# Minibinder design review: a DUF6978 family protein

The target is a DUF6978 family protein from Actinomycetes, possibly a single domain of it.

Target sequence: MLEQWQARDLLRMPKIYSRDALVDLSAGVDDDLAIESEDGAEFFLLDVWRSRRSSRKARFQLRYRRGIVLARLCTSIPHTNPDGEHIGAPHLHLFREGYEAKWAEGLAPFPTHRAALEDFCKRINLPTPDIQGGVV

Starting binder: RPFFSAATRRLLAEYFGPYGYRPEDLVFDDEEDGADFLSFVRFELRPRRDGRSRRLRRRLEREARAYRAAQ

Backbone model:
Amino acid sequence: MLEQWQARDLLRMPKIYSRDALVDLSAGVDDDLAIESEDGAEFFLLDVWRSRRSSRKARFQLRYRRGIVLARLCTSIPHTNPDGEHIGAPHLHLFREGYEAKWAEGLAPFPTHRAALEDFCKRINLPTPDIQGGVV
Amino acid sequence: RPFFSAATRRLLAEYFGPYGYRPEDLVFDDEEDGADFLSFVRFELRPRRDGRSRRLRRRLEREARAYRAAQ
Repeated sequence: MLEQWQARDLLRMPKIYSRDALVDLSAGVDDDLAIESEDGAEFFLLDVWRSRRSSRKARFQLRYRRGIVLARLCTSIPHTNPDGEHIGAPHLHLFREGYEAKWAEGLAPFPTHRAALEDFCKRINLPTPDIQGGVV
Repeated sequence: RPFFSAATRRLLAEYFGPYGYRPEDLVFDDEEDGADFLSFVRFELRPRRDGRSRRLRRRLEREARAYRAAQ
């Protein structure tokens, strides 16, 4: 069970890729990359997904210990928060104790999926990887 | 003919409603939409390890195979 202060620390800590990092942002990508804290004590996965059909739908996600979603950026599908508030797109889900990643906040539009992934990496304190594609 | 049965669409709505998805986000009517939606649902279920998510995943895969076999 993850407490809120632990989730905050995990989101803020400096992170590196466990291997050479290349993210392919082509339509239909569904992949993950191994991530660890700089000190090697914590392990994460960066999930990268794009719709095959819709050029606008993408999702980027940070998971801790494979199952705990710390953060997720969603580019095009709207969201309803647990209090009933409608949050448009794009939006950012953040872990909230007792709520998993069900709470989201709205984000300003991104010109490309590459820009969205770059923004996501900054928010989770992870260097931007080499990115192939994502210019739309 | 829909890619997923009405019963399956109801289960998806029940499972994903608390995660902020409206029912209209879980409906599609052809193979291309269904396959893309399956990919989306796989992504959404990936962090979840509970018995409900495992049963839902198996059900979706079974229906996707049946749909493809019927083409």

All structures and binding outcomes here come from computational prediction rather than measurement.

## 1. Arg22His + Glu44Asp

The modelled interaction gets much weaker. Binder loop residue 22 leaves target His86 and only grazes Thr80, while the shorter Asp44, in helix 2, loses the salt bridge to target Arg59. The binder shifts, gaining salt bridges to target Lys57 but losing the hydrogen bonds from its Gly20 and Tyr21. The starting design remains the baseline.

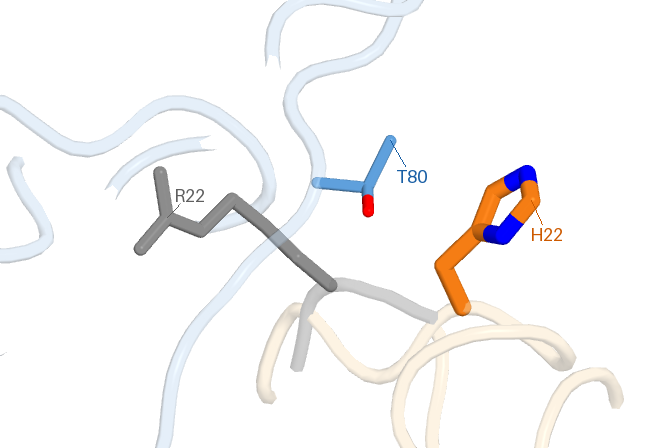
Arg22His near target Thr80, with the old side chain gray, the new one orange and target residues blue. These views use one predicted model apiece and draw its polar contacts as dashes; the description keeps to bonds found in a majority of the models.

## 2. Gly20Tyr + Glu32Asp

This pair is predicted to be very harmful, leaving no reliable binding geometry. Binder Gly20 makes a backbone-to-backbone hydrogen bond with target Thr80, and a bulky ring may obstruct that close approach. Binder Glu32 has no stable contact to lose, though its role is not tested separately.

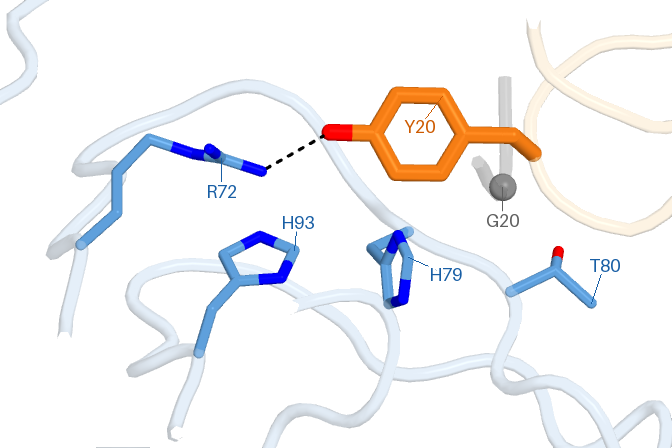
Gly20Tyr with target Arg72, His79, Thr80 and His93.

## 3. Arg22Thr + Glu32Met + Asp36His

Affinity is expected to fall sharply, and the binder's placement becomes uncertain. In the baseline, helix 2 residue Asp36 hydrogen-bonds to target Ser51 and the Arg52 backbone. Histidine probably suits this positive loop less well than a small carboxylate, but the binder's Arg22, which rests on target His86, is also replaced.

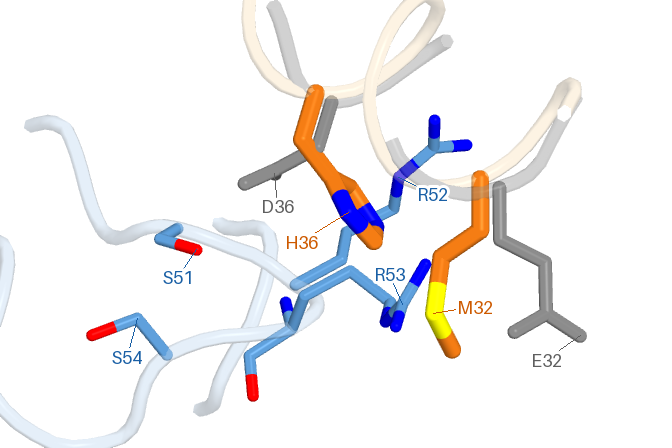
Asp36His and Glu32Met beside target Ser51, Arg52 and Arg53.

## 4. Tyr19Phe + Tyr21Phe

Removing these hydroxyls is predicted to be severely damaging, and no convincing complex emerges. Binder Tyr19, in helix 1, hydrogen-bonds to target Glu100, and Tyr21, in the following loop, to target Arg59. Since both rings remain, at least one of these polar links probably matters.

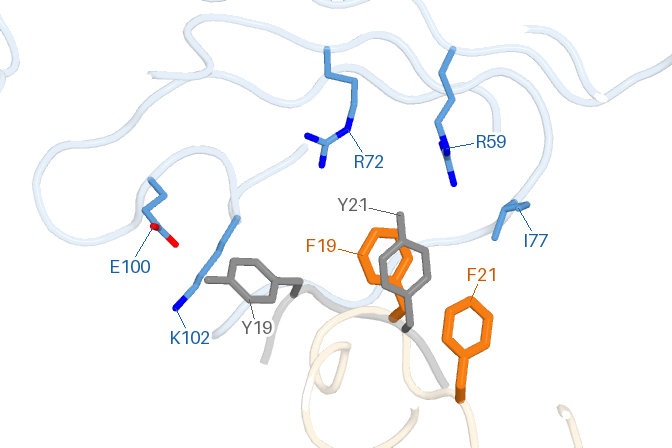
Tyr19Phe and Tyr21Phe among target Arg59, Ile77, Glu100 and Lys102.

## 5. Glu32Ser + Ser39Arg + Arg46Ala

The modelled interaction weakens greatly, with no dependable docking. Along binder helix 2, Ser39 normally hydrogen-bonds to target Trp49 and Arg46 pairs with target Asp30. Arginine may crowd the first site, and alanine cannot form a salt bridge at the second.

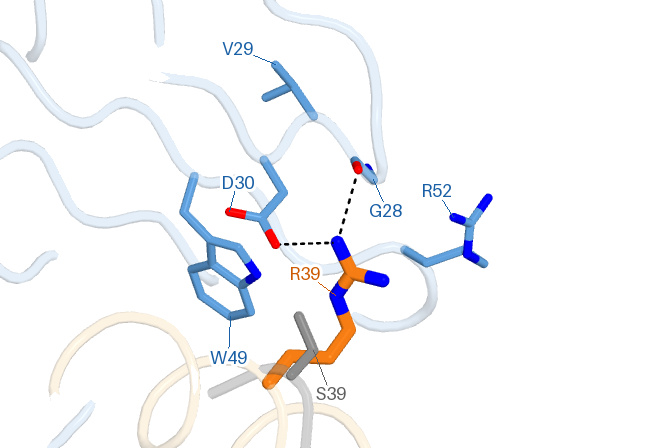
Ser39Arg near target Asp30, Trp49 and Arg52.

## 6. Tyr19Trp + Glu32Trp + Phe40Tyr

These larger aromatics are expected to reduce affinity substantially. Binder Trp19 trades the hydrogen bond to target Glu100 for packing and a backbone hydrogen bond with target His79. Trp32 reaches target Lys57 and Ile77, while Tyr40 keeps its packing on target Trp49, Arg59 and Ile77 and adds a hydrogen bond to Arg59. The contacts, richer overall, do not readily explain the decline.

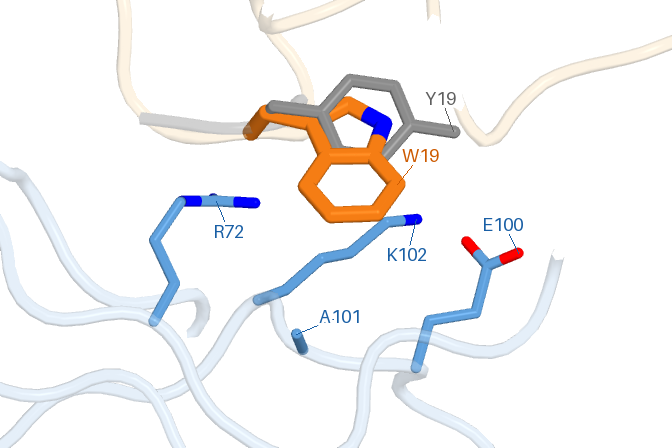
Tyr19Trp with target Arg72, Glu100, Ala101 and Lys102.

## 7. Asp36Glu + Phe43His + Pro47Phe

This variant is predicted to be highly damaging and cannot be placed with confidence. Binder Glu36 keeps the charge but may overreach target Ser51. Histidine offers less hydrophobic surface where binder Phe43 lies across target Asp47, Trp49, Arg59 and Gln61. Just past helix 2, phenylalanine may not fit where Pro47 meets target Arg63, Gly67 and Val69.

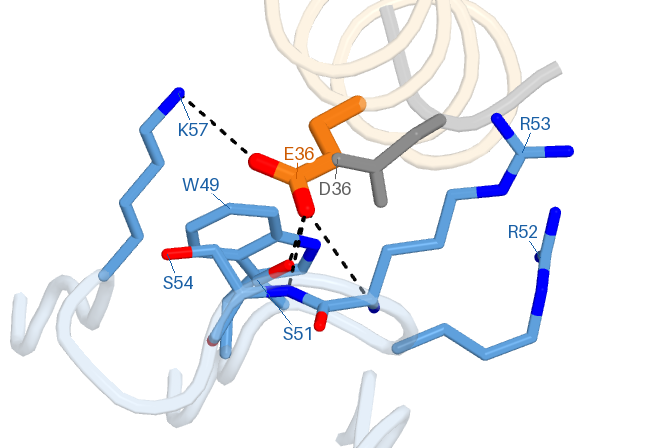
Asp36Glu beside target Trp49, Ser51, Arg52 and Arg53.

## 8. Asp33Ser + Ser39Asp + Arg46Phe

A large loss of affinity is expected, and the complex is poorly defined. The mutations remove the charges behind the binder's salt bridges from Asp33 to target Arg53 and from Arg46 to target Asp30. They also put a charge beside target Trp49. Any of these could contribute.

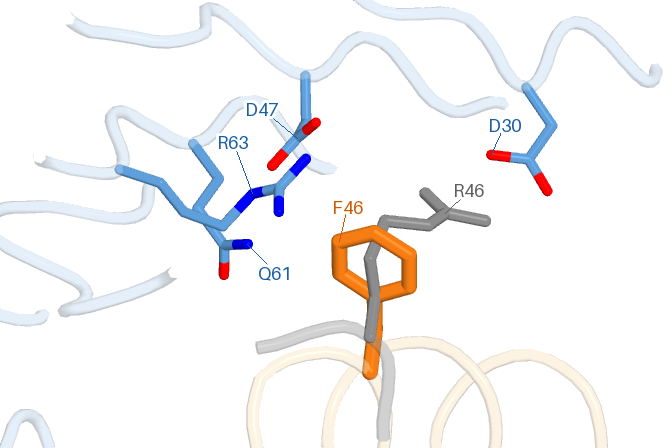
Arg46Phe near target Asp30, Asp47, Gln61 and Arg63.

## 9. Asp25Glu + Glu44Gln

Though conservative, these mutations are predicted to be very harmful, leaving the binding mode unresolved. Binder loop residue Asp25 only brushes target Ile77 and Pro78. The likelier cause is neutralizing binder Glu44, since glutamine cannot form its salt bridge with target Arg59.

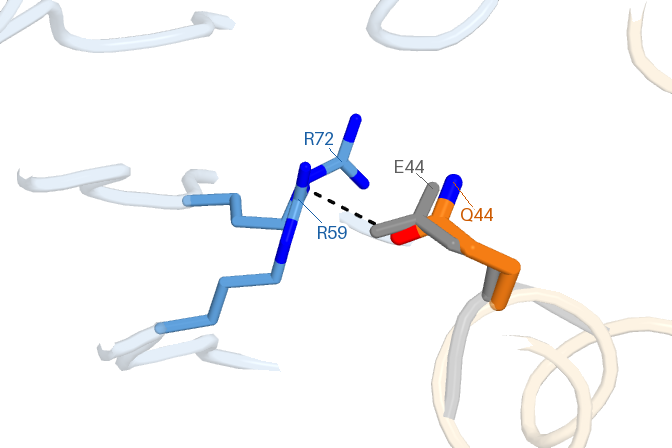
Glu44Gln facing target Arg59 and Arg72.

## 10. Tyr19Arg + Phe43Leu + Pro47Glu

The modelled interaction becomes far weaker and has no trustworthy geometry. Binder Arg19 brings positive charge to where tyrosine lay against target Lys102. Leu43 lacks the flat ring that covered the target's strands, and Glu47 replaces a compact contact at target Val69 with a flexible, charged side chain.

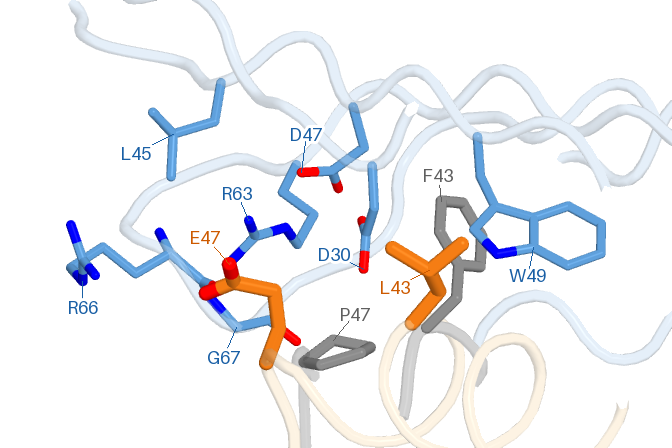
Phe43Leu and Pro47Glu near target Asp47, Trp49, Arg63 and Gly67.

## 11. Tyr19Arg + Gly20Lys

Here the prediction is strongly damaging, with no clear bound arrangement. The binder loses the ring against target Lys102 and the glycine that bonds to the target Thr80 backbone. Added positive charge may also be unwelcome on this arginine-rich surface.

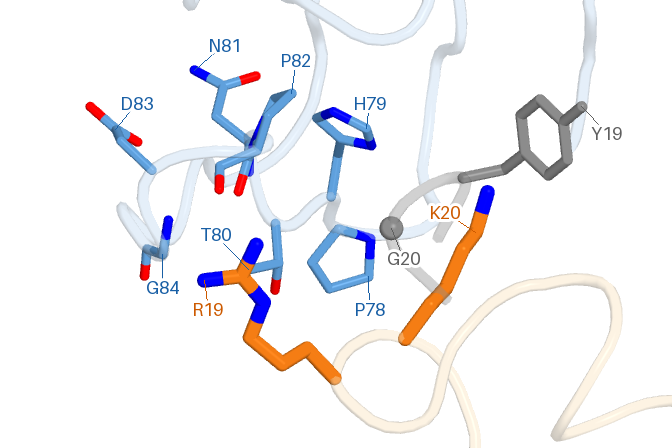
Tyr19Arg and Gly20Lys along target Pro78 to Gly84.

## 12. Asp33Arg + Arg46Tyr

These mutations are expected to cut affinity heavily, and docking is again uncertain. Reversing the charge at binder position 33 would turn attraction to target Arg53 into repulsion. Tyr46 would relieve the like-charge approach to target Arg63, but gives up the salt bridge with target Asp30.

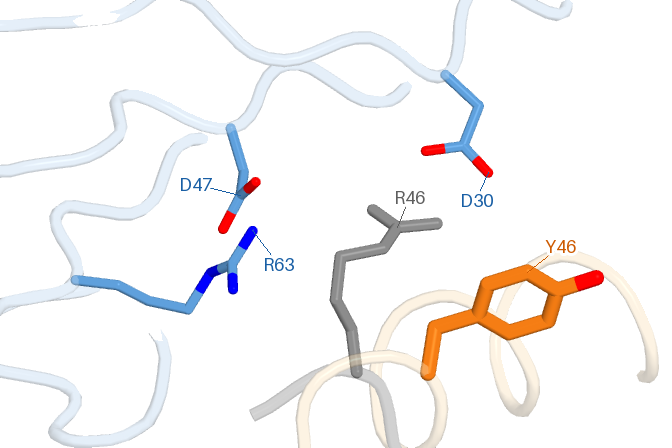
Arg46Tyr with target Asp30, Asp47 and Arg63.

## 13. Asp25Asn + Asp33Ala + Glu44Gln

The modelled interaction is much weaker, without a credible complex. Each mutation removes a binder carboxylate, including those paired with target Arg53 and Arg59. This fits a need for negative charge opposite those arginines, without showing which site matters most.

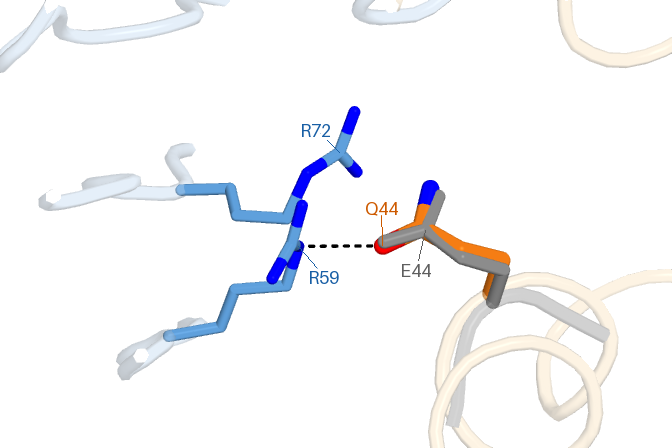
Glu44Gln beside target Arg59 and Arg72.

## 14. Tyr19Phe + Pro47Ile

This combination is predicted to be markedly harmful, although the binder still docks. Its Phe19 stays against target Lys102 and gains a backbone hydrogen bond with His79, but loses the bond to Glu100. Binder Ile47 touches target Arg63 but no longer Gly67 or Val69. Either loss could account for the result.

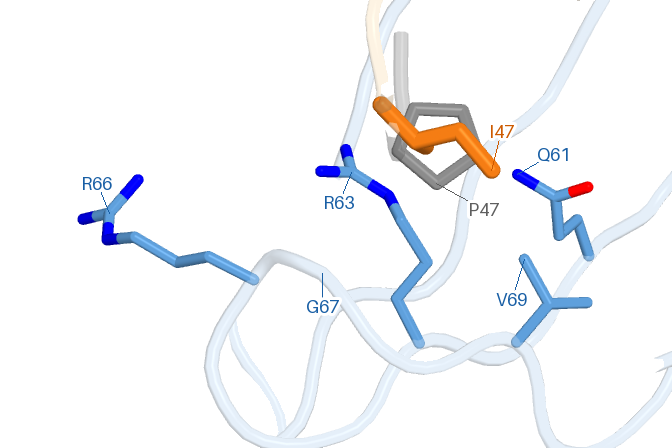
Pro47Ile near target Arg63, Gly67 and Val69.

## 15. Glu32Leu + Glu44Arg + Pro47Ser

Affinity is expected to drop steeply, and no reliable orientation is found. Binder Arg44 would face target Arg59 with a like charge, while Ser47 gives up proline's rigid, nonpolar ring beside target Val69. The starting design is still the baseline.

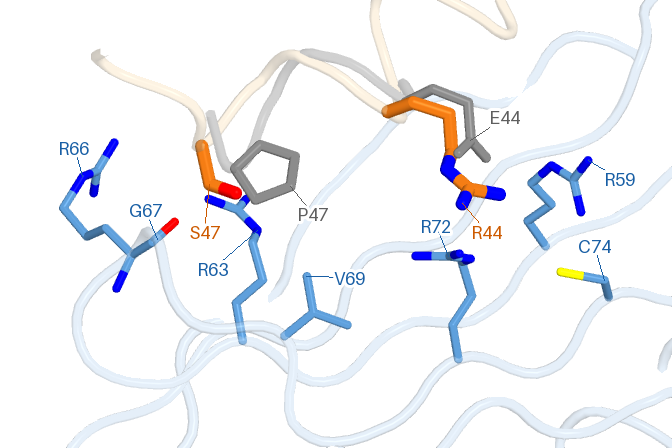
Glu44Arg and Pro47Ser with target Arg59, Arg63, Val69 and Arg72.

## 16. Pro18Asp + Arg22His

The modelled interaction gets stronger, and this variant becomes the baseline. Binder Asp18, in helix 1, only skims target Lys102, as proline did, while His22 loses the contact with target His86 and forms no lasting replacement. The contacts do not explain the gain, though a more negative binder may complement the basic surface. Arg22His, also in variant 1, is evidently tolerable in this pairing.

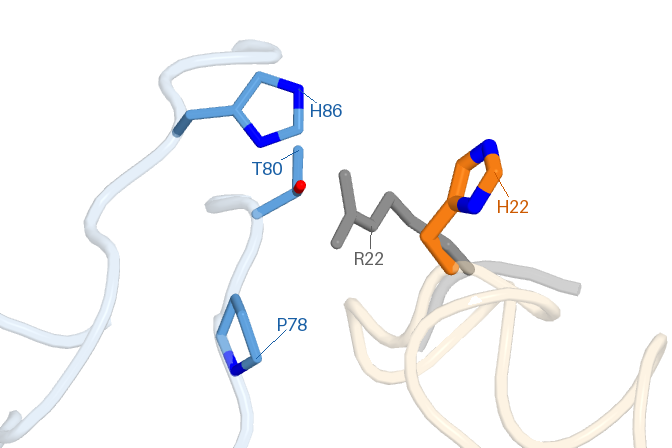
Arg22His near target Pro78, Thr80 and His86.

## 17. Tyr19Asn + Asp36Tyr + Arg49Asn

Against the new baseline, this set is predicted to be severely damaging and yields no well-defined complex. Binder Asn19 lacks tyrosine's reach to target Glu100, and Tyr36 puts a large neutral ring at the target's Ser51 to Arg53 loop. Any benefit from removing binder Arg49, close to target Arg66, is masked.

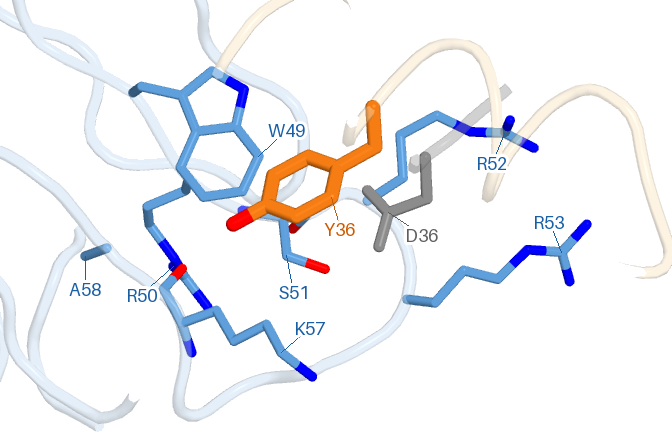
Asp36Tyr beside target Trp49, Ser51, Arg52 and Arg53.

## 18. Glu32Gln + Gly34Ser + Val41Ala

These helix 2 mutations are predicted to be helpful and are carried forward. Binder Gln32 now packs against target Arg53, where glutamate had no stable contact. Neither position 34 nor 41 engages the target before or after, so any effect is probably indirect, perhaps on helix stability. Binder Glu44 gains a salt bridge to target Arg72, while Phe40 loses contact with target Ile77. No single mutation can be credited.

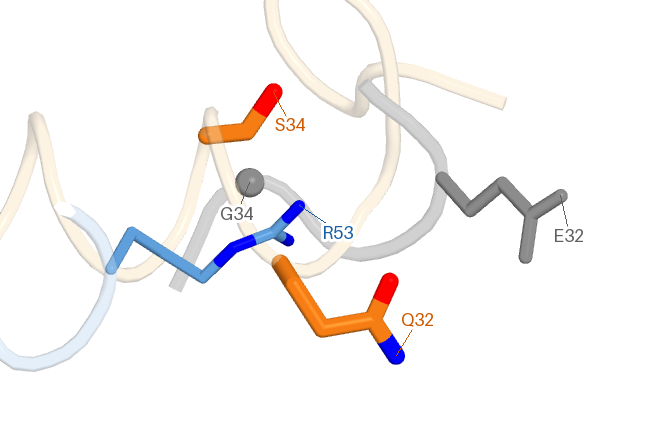
Glu32Gln and Gly34Ser with target Arg53.

## 19. Asp25Thr + Ala35Glu + Glu44Asp

This variant is expected to enhance affinity and becomes the baseline. Binder Thr25 keeps the contact with target Ile77, which may suit its methyl group better than a carboxylate. Glu35 adds negative charge without a direct partner. Asp44 retains the salt bridge to target Arg59 but not Arg72, and binder His22 settles against target Pro78 and His79. Unlike in variant 1, the shorter acid reaches Arg59, so its effect appears to depend on the surrounding sequence.

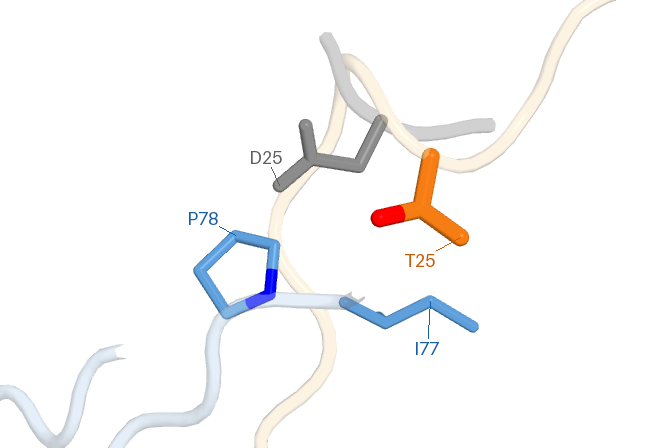
Asp25Thr beside target Ile77 and Pro78.

## What the predictions favor

The best design combines variants 16, 18 and 19. Its modelled interface is confident and its predicted binding far stronger than at the start.

Final binder: RPFFSAATRRLLAEYFGDYGYHPETLVFDDEQDSEDFLSFARFDLRPRRDGRSRRLRRRLEREARAYRAAQ

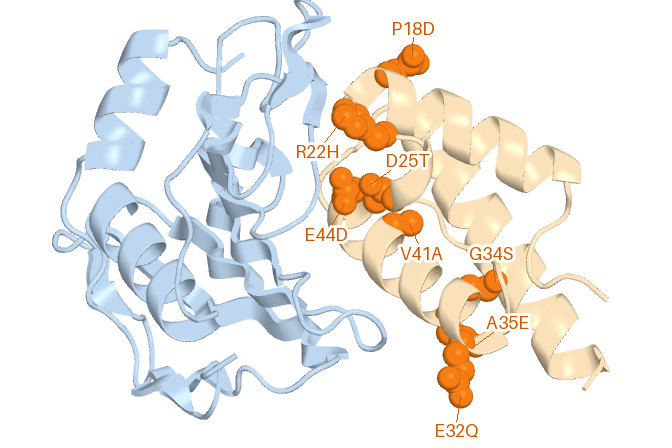
The final complex, with the target pale blue, the binder pale orange and side chains that differ from the start as orange spheres.

Every variant combines mutations, so preferences at single positions are inferences.

On binder helix 2, the predictions favor keeping the flat rings of Phe40 and Phe43 over target Trp49 and Arg59, with small Ser39 hydrogen-bonding to Trp49. Binder Asp30, Asp33 and Asp36 supply short acids for the target's Ser51 to Arg53 loop, and position 44 suits an acid that reaches target Arg59. At the helix end, binder Arg46 pairs with target Asp30, and compact Pro47 fits against target Gly67 and Val69.

Around the end of helix 1, the predictions favor Tyr19 and Tyr21, whose hydroxyls bond to target Glu100 and Arg59, and Gly20 against the target Thr80 backbone.

The room for change lies mainly at the edges. In the final model, binder His22 and Gln32 hydrogen-bond to target Thr80 and Arg53 respectively, and Thr25 rests on target Ile77. The changes to avoid are added bulk at binder positions 20, 36, 39 and 47, loss or reversal of charge at 33, 44 and 46, and replacement of the interface aromatics, even by close relatives.